# Interface substitutions in a 63-residue minibinder against a Bacillales SecA ATPase RNA helicase

A tyrosine stands out at this site: aromatic and polar at once, it lies just ahead of a β-strand and within reach of a helix rich in arginine and lysine. It belongs to the export cytoplasm protein SecA ATPase RNA helicase from Bacillales, of which the sequence below may be one domain. Every structure here, and every effect on binding, is computed by a structure prediction model; nothing is measured.

Target sequence: MIEIKVNEQILPAQLATVFAASGIKRPVDDLDRLHQMLQHANLLITAWDGEKLVGVARSLTDYSYCCYLSDLAVDQQVQAKGIGRALIEETKKTNRRQRYAHPSSFKRSDGLLSKSRV

Starting minibinder: MLSDEELEKAKEKVAEIIEYFGEEPVGVKLEPDEEEGNFIAYLVFRDEEDGDDILFVVVINVN

This is the structural model for those sequences.
Amino acid sequence: MIEIKVNEQILPAQLATVFAASGIKRPVDDLDRLHQMLQHANLLITAWDGEKLVGVARSLTDYSYCCYLSDLAVDQQVQAKGIGRALIEETKKTNRRQRYAHPSSFKRSDGLLSKSRV
Amino acid sequence: MLSDEELEKAKEKVAEIIEYFGEEPVGVKLEPDEEEGNFIAYLVFRDEEDGDDILFVVVINVN
Repeated sequence: MIEIKVNEQILPAQLATVFAASGIKRPVDDLDRLHQMLQHANLLITAWDGEKLVGVARSLTDYSYCCYLSDLAVDQQVQAKGIGRALIEETKKTNRRQRYAHPSSFKRSDGLLSKSRV
Repeated sequence: MLSDEELEKAKEKVAEIIEYFGEEPVGVKLEPDEEEGNFIAYLVFRDEEDGDDILFVVVINVN
């Protein structure tokens, strides 16, 4: 079954493999650059068929007002139409979840503001 | 310069992505990115819990 993971660490070589398998135009032979892309993005949604990485959605997001989904890549050999949907759904869910799960700047400040109704 | 055929492919991919979001965006914009040879989709969704919008910027790759 296809399993979706949030911010599961992957190797640059794994990213290169799924990029190549998806047909997305990315620098698949420059592992240092792929490493940089993994290090500087803050949201990585991955799709797994067993232990095989078959899809990614790599984003830079503030979890509040803007999410930049730079790489949406699904292995073309895996014909399940649900992988792209699952990646997008989890990207959406994670942005919403993080938007409300970490009001720590409001909870840890001395003055709670209008967002704290109770 | 991106072609009319590439634009139509980008529109098809955007429609598919919108379907994957599972809700109707309140705003949609598609722009060519001539320097990279792809398209950028701007999808705005309204968060029903707080009434604020979230912008998803999606890079649309066409061959």

The tyrosine is target Tyr65. In the starting model, binder strand 3 (Asp52 to Val59) pairs with the target strand that follows it, through Cys67 and Leu69. Binder helix 1 lies against the target helix carrying Arg85, Ile88 and Lys92, with Tyr20 and Phe21 as its main contacts. Acidic binder residues face the target's basic ones: Glu23 pairs with Lys92, while Asp47, Asp50 and Asp52 surround Arg99. The starting design is the first parent; a mutant replaces it only when the prediction improves.

## Tyr20Leu/Glu23Ser/Ile54Val

In the parent, Tyr20 covers target Gly84, Arg85 and Ile88, Glu23 forms a salt bridge with Lys92, and Ile54 rests against Tyr65 and Asn95. The triple mutant is less likely to bind, by the model, and the parent stays. None of the three new side chains is placed with confidence, so the contacts cannot explain the result. Loss of the Glu23 charge beside Lys92 may contribute.

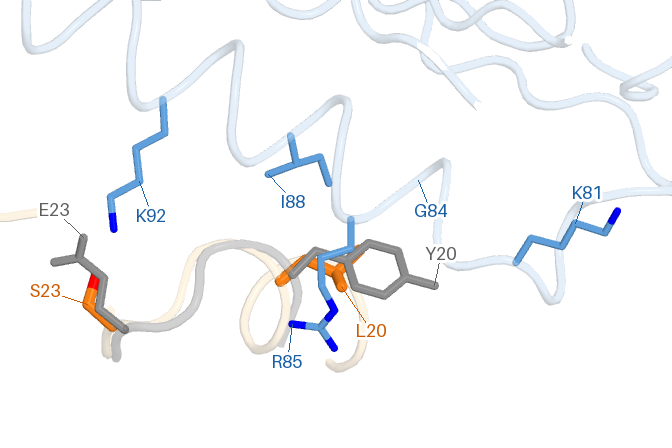
Tyr20Leu and Glu23Ser, with the old side chains in gray, the new ones in orange and target residues including Arg85, Ile88 and Lys92 in blue. Throughout, dashed lines are the polar contacts of just the one model drawn; only those that persist from model to model count as bonds in the text.

## Asp50Gly

Asp50 sits in the loop before strand 3 and forms a salt bridge with target Arg99. The glycine mutant comes out ahead in the prediction and becomes the parent. Both Asp50 and Asp52 lose their salt bridges with Arg99, but Gly50 gains a backbone hydrogen bond to Arg108, the Asp52 backbone bonds to Arg99, and Glu49 meets Tyr100. Glycine's flexibility may let the loop settle into these contacts.

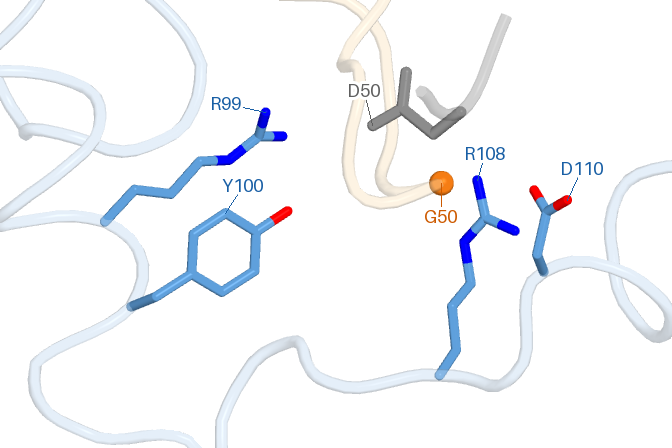
Asp50Gly, with target residues Arg99, Tyr100, Arg108 and Asp110.

## Asn61Gln

Asn61, in the loop after strand 3, lies against target Ile24. Lengthening it to glutamine makes the mutant less likely to bind, by the model, so Asn61 is kept. Gln61 still touches Ile24, while Ile17 on helix 1 loses its contact with Leu72. The longer side chain remains polar, which probably does little for it beside a greasy isoleucine.

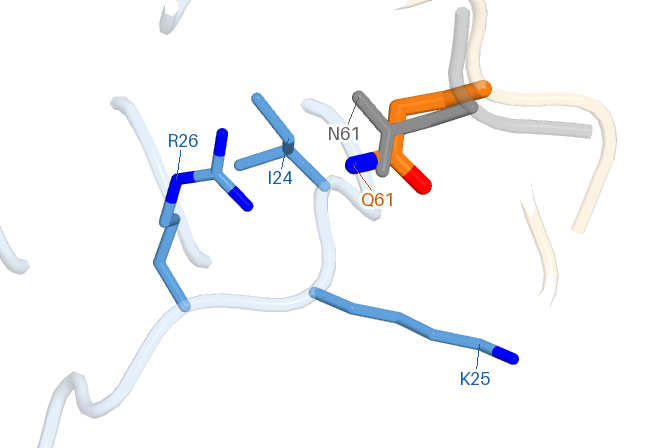
Asn61Gln, with target residues Ile24, Lys25 and Arg26.

## Val59Ile

Val59, near the end of strand 3, covers target Tyr68 and Ser70 and shares a backbone hydrogen bond with Leu69. The isoleucine mutant falls far behind in the prediction, and the parent is unchanged. Ile59 keeps every one of those contacts. Elsewhere, Glu49 gains a salt bridge with Arg96 as Glu23 loses its own, and Phe56 leaves Asn95. These mixed shifts do not account for so large a drop.

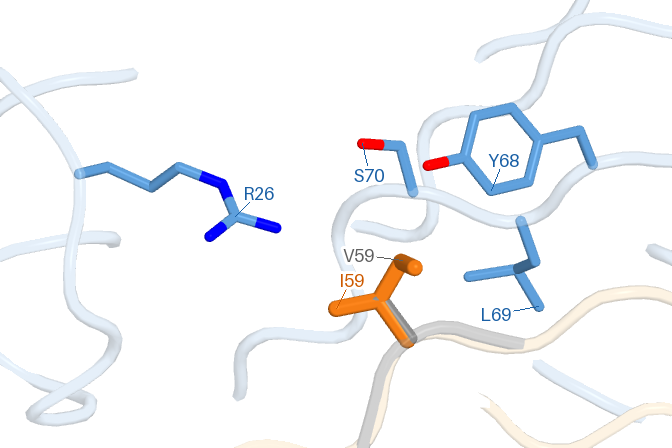
Val59Ile, with target residues Arg26, Tyr68, Leu69 and Ser70.

## Tyr20Glu

This substitution replaces the Tyr20 ring, which covers target Gly84, Arg85 and Ile88, with an acid. The mutant is far less likely to bind, by the model, and is dropped. Glu20 has no reliable position. A negative charge might be expected to suit Arg85, but it apparently does not make up for the lost aromatic surface, particularly next to Ile88.

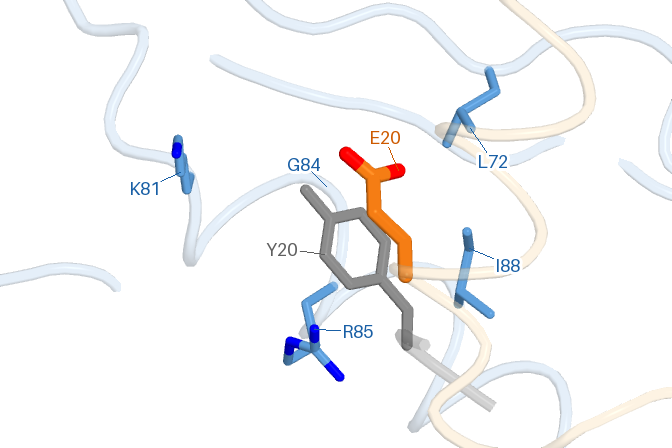
Tyr20Glu, with target residues Leu72, Lys81, Gly84, Arg85 and Ile88.

## Tyr20Leu

Here leucine alone replaces Tyr20 over the same three target residues. The mutant comes out behind in the prediction, though not by the wide margin of glutamate, and Tyr20 stays. Leu20 still reaches Gly84, Arg85 and Ile88, and new backbone hydrogen bonds join Glu19 to Arg85 and Asp53 to Arg99. Against that, Ile17 loses Leu72 and Phe56 loses Asn95. The smaller, non-aromatic side chain probably covers less of the helix.

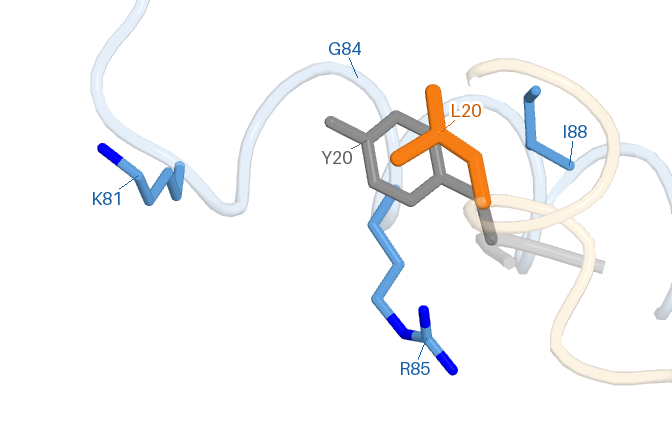
Tyr20Leu, with target residues Lys81, Gly84, Arg85 and Ile88.

## Ile54Ser/Asn61Ile

Ile54 on strand 3 rests against target Tyr65, and Asn61 against Ile24. With both replaced, the mutant is far less likely to bind, by the model, and neither substitution is carried forward. Neither new side chain is confidently placed. Serine is small and polar, so lost greasy contact with Tyr65 is a plausible cause, but the pair does not show what Ile61 does alone.

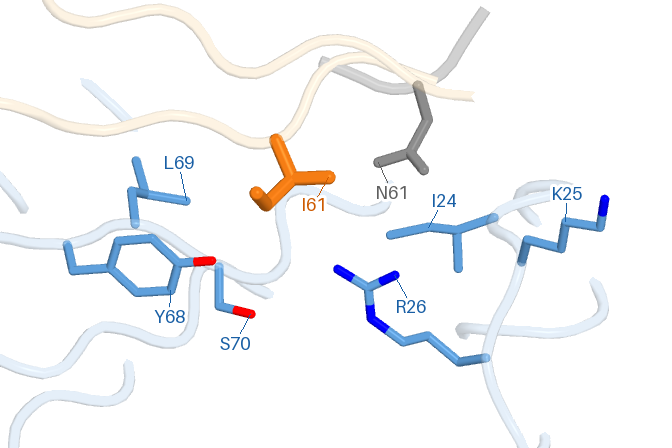
Asn61Ile, laid onto the earlier design's pose, with target residues including Ile24, Lys25 and Tyr68.

## Glu23Trp

In the current parent, Glu23, just after helix 1, forms salt bridges with target Lys92 and Arg96. Tryptophan in its place puts the mutant behind in the prediction, and Glu23 remains. Trp23 lies against the same two residues and Glu49 picks up a salt bridge with Arg96, but Ile17 loses Leu72. Against two basic residues, a neutral ring is probably a poor substitute for a negative charge.

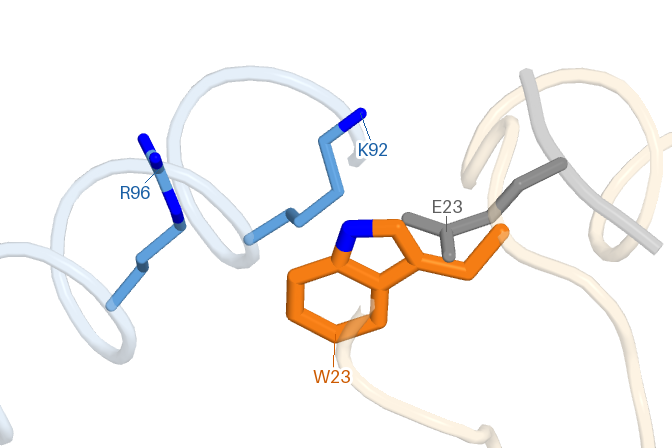
Glu23Trp, with target residues Lys92 and Arg96.

## Val57Ile

Val57, in the middle of strand 3, makes backbone hydrogen bonds with target Cys67 and Leu69, and its side chain touches Tyr68. The isoleucine mutant is more likely to bind, by the model, and becomes the parent. Ile57 keeps the strand pairing and the Tyr68 contact and adds Cys66. The likely benefit is the extra nonpolar surface, although the same exchange at position 59 fares very differently.

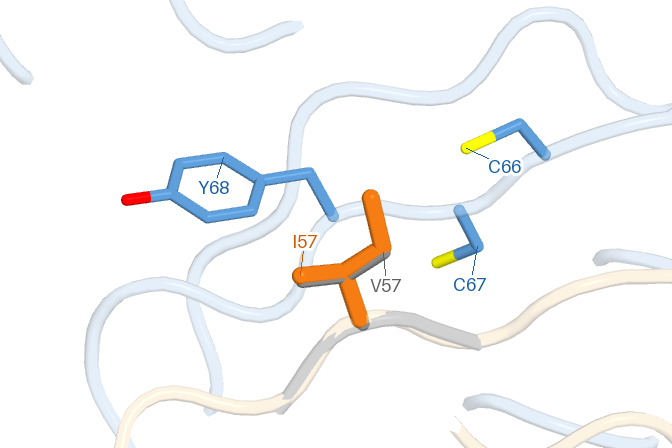
Val57Ile, with target residues Cys66, Cys67 and Tyr68.

## Tyr20Leu/Phe56Trp/Val59Pro

Tyr20 covers target Gly84, Arg85 and Ile88; Phe56 touches Cys67 and Asn95; Val59 meets Tyr68 and Ser70 and bonds to Leu69 through its backbone. The triple mutant comes out ahead in the prediction, and all three substitutions are carried forward. Leu20 keeps its contacts, Trp56 reaches Cys67, Thr91 and Lys92, and Pro59 keeps Tyr68 and Ser70 but loses the backbone bond. Since Leu20 alone falls behind in an earlier parent, the larger aromatic surface of Trp56 may help here, but the three are not separated.

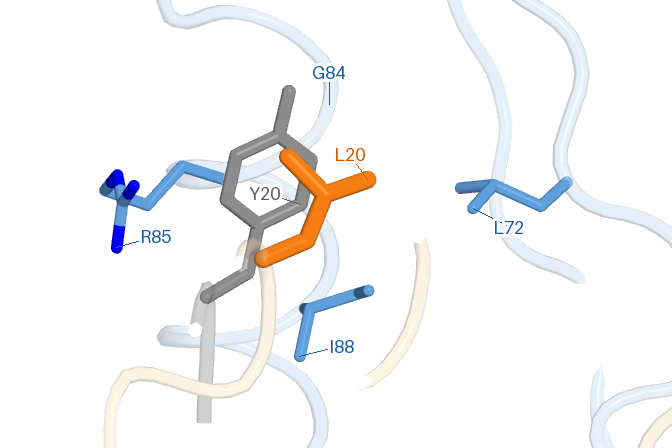
Tyr20Leu, with target residues Leu72, Gly84, Arg85 and Ile88.

## Ile17Leu/Asn61Leu

Ile17 on helix 1 makes only marginal contact with target Leu72 and Ile88, and Asn61 now lies against Lys25. The double mutant is more likely to bind, by the model, and becomes the parent. Leu17 is as marginal as Ile17 was, whereas Leu61 touches both Ile24 and Lys25. Greasy contact with Ile24 is a reasonable explanation, though neither substitution is tested alone.

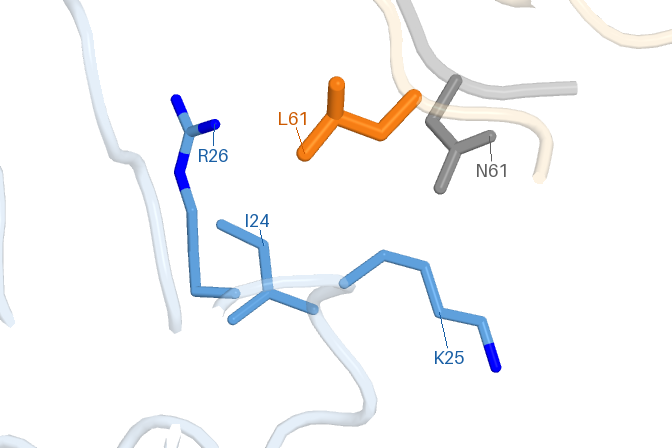
Asn61Leu, with target residues Ile24, Lys25 and Arg26.

## Phe21Lys/Ile54Phe/Ile57Leu

Phe21 on helix 1 covers target Ile88 and Lys92 and makes a backbone hydrogen bond to Lys92. Ile54 lies against Tyr65 and Arg99, and Ile57 against Cys66 and Tyr68 while pairing with Cys67 and Leu69. The triple mutant falls far behind in the prediction, and the parent stands. No new side chain has a trustworthy position. Lys21 would bring a positive charge towards Lys92, which may be part of the problem, but the shares cannot be divided.

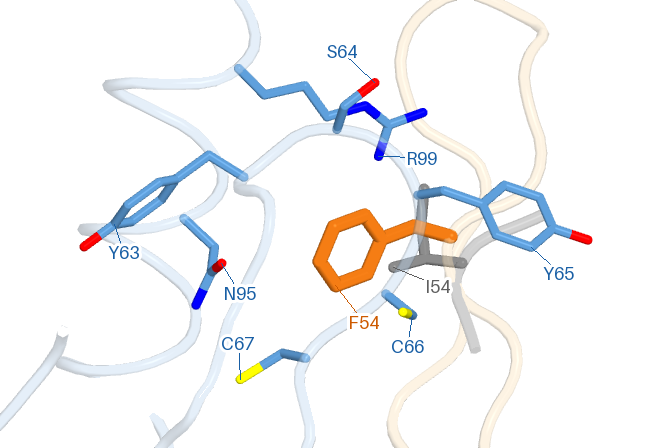
Ile54Phe, with target residues including Tyr65, Cys66, Asn95 and Arg99.

## Glu23Gly/Asp52Trp

Glu23 forms a salt bridge with target Lys92, and Asp52 on strand 3 lies against Tyr65. Replacing both leaves the mutant far less likely to bind, by the model, and neither is kept. Gly23 has no steady contact, and Trp52 shifts to Arg99. Leu20 also loses Gly84, and Asp47 loses its packing against Tyr100. Removing two negative charges from a basic site is the likeliest common cause.

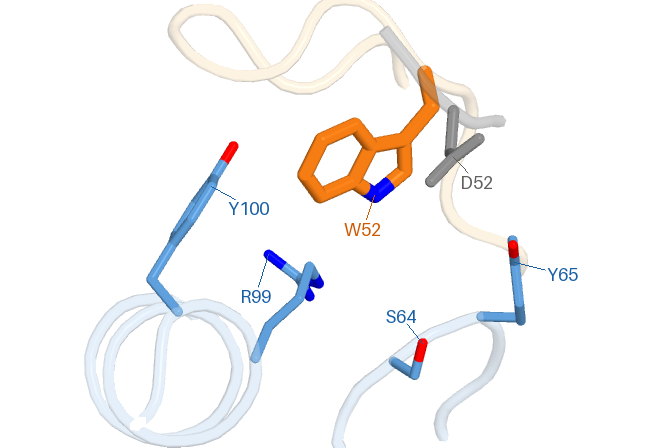
Asp52Trp, with target residues Ser64, Tyr65, Arg99 and Tyr100.

## Glu19Asp

Glu19, on helix 1, makes a backbone hydrogen bond to target Arg85. The shorter acid leaves the mutant level with the parent in the prediction, and Glu19 is retained. Asp19 keeps that bond and adds a salt bridge with Arg85. Because the charge is unchanged, an even result is unsurprising; the added salt bridge brings no visible gain.

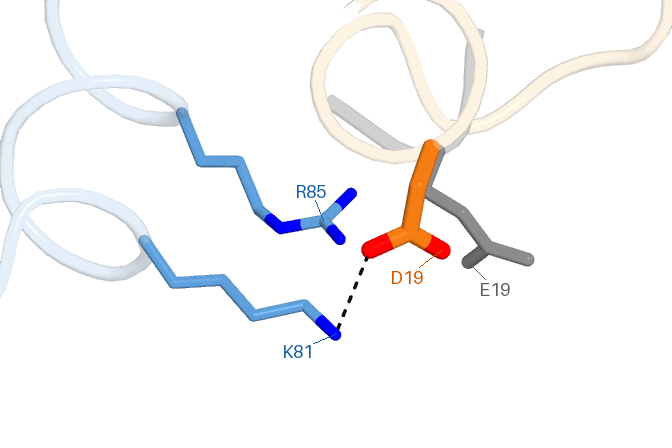
Glu19Asp, with target residues Lys81 and Arg85.

## Phe21Met

Phe21 covers target Ile88 and Lys92 and bonds to Lys92 through its backbone. Methionine makes the mutant less likely to bind, by the model, so Phe21 stays. Met21 keeps both the backbone bond and the Lys92 contact but loses Ile88, while Trp56 gains Leu69. A flexible, non-aromatic chain probably fills this spot less well than the ring.

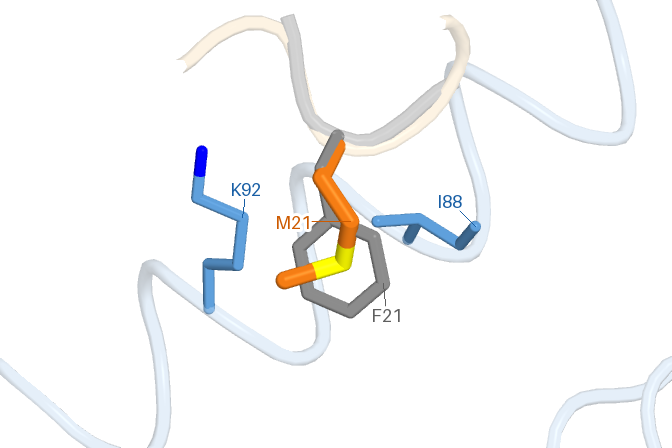
Phe21Met, with target residues Ile88 and Lys92.

## Glu19Asp/Asp52Glu/Ile54Thr

Glu19 makes its backbone bond to target Arg85, Asp52 lies against Tyr65, and Ile54 touches Tyr65 and Arg99. The triple mutant comes out far behind in the prediction, and the parent is unchanged. Asp19 forms a salt bridge with Arg85, but Glu52 only grazes Arg99 and Thr54 makes slight contact with Ser64, Tyr65 and Arg99. Asp47 and Gly50 also lose contacts with Tyr100. As Glu19Asp alone is neutral, the fault probably lies with the other two, perhaps through weaker cover of Tyr65.

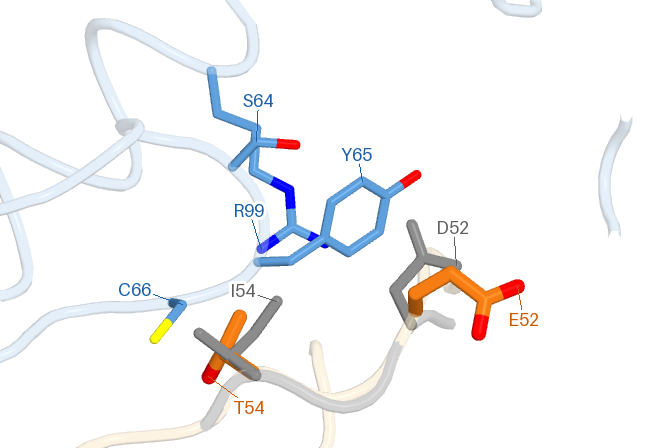
Ile54Thr and Asp52Glu, with target residues Ser64, Tyr65, Cys66 and Arg99.

## Glu49Gln/Gly50Ala

Glu49 lies against target Tyr100, and Gly50 makes a backbone hydrogen bond to the same residue. The double mutant is less likely to bind, by the model, and is not adopted. Gln49 adds a hydrogen bond to Tyr100, but Ala50 loses its own and only skims Arg99 and Lys107. Asp52 regains a salt bridge with Arg99, yet both it and Ile54 leave Tyr65. Alanine is less flexible than glycine, which may disturb the loop, though the pair leaves this unproven.

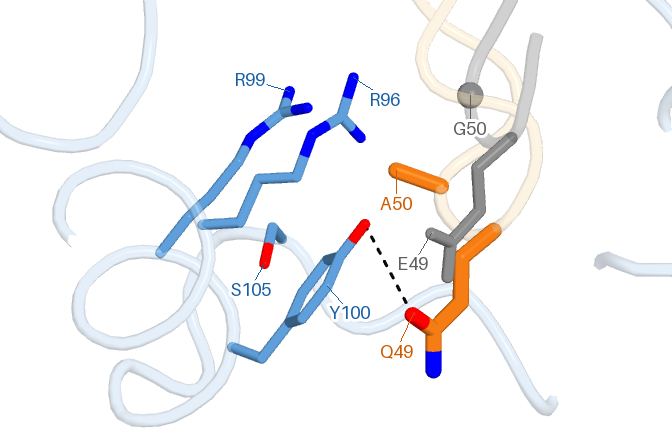
Glu49Gln and Gly50Ala, with target residues Arg96, Arg99, Tyr100 and Ser105.

## The final design

The best design overall is the Ile17Leu/Asn61Leu mutant, which also carries Tyr20Leu, Asp50Gly, Phe56Trp, Val57Ile and Val59Pro. It is predicted to be far more likely to bind than the starting design, with a confidently modelled interface.

Final minibinder: MLSDEELEKAKEKVAELIELFGEEPVGVKLEPDEEEGNFIAYLVFRDEEGGDDILWIVPILVN

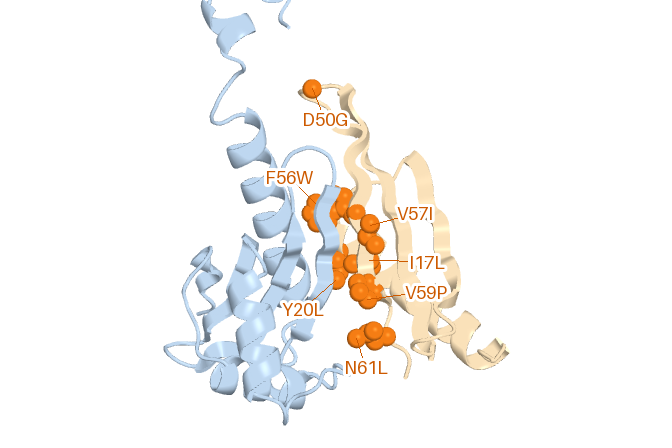
The whole final complex, with the target in pale blue, the binder in pale orange and the side chains that differ from the start as orange spheres.

## What this target wants from a binder

The predictions favor a binder strand that pairs with target Cys67 and Leu69 and carries nonpolar side chains. Isoleucine suits position 57. At position 54 it outlasts valine, serine, phenylalanine and threonine, though each was tried only alongside other changes. Position 59 is touchier: isoleucine fares badly, while proline succeeds in company.

On the helix, position 21 needs its aromatic ring over Ile88 and Lys92. Position 20 should stay nonpolar and avoid glutamate; leucine is predicted to be worse alone but is part of a successful combination with Trp56 and Pro59. Leucine at position 61, near Ile24, also belongs to a favored pair, whereas glutamine there does not help.

The basic residues call for well-placed acids. Glu23 opposite Lys92 is worth keeping, as is Asp52 near Tyr65 and Arg99, although position 52 was never tested alone. Asp47, never varied, holds Arg99 and Tyr100 in the final model. More acid is not always better: glycine at position 50 beats aspartate. What to avoid, on these predictions, is giving up charge near Lys92, aromatic cover at position 21, or greasy contact with Tyr65.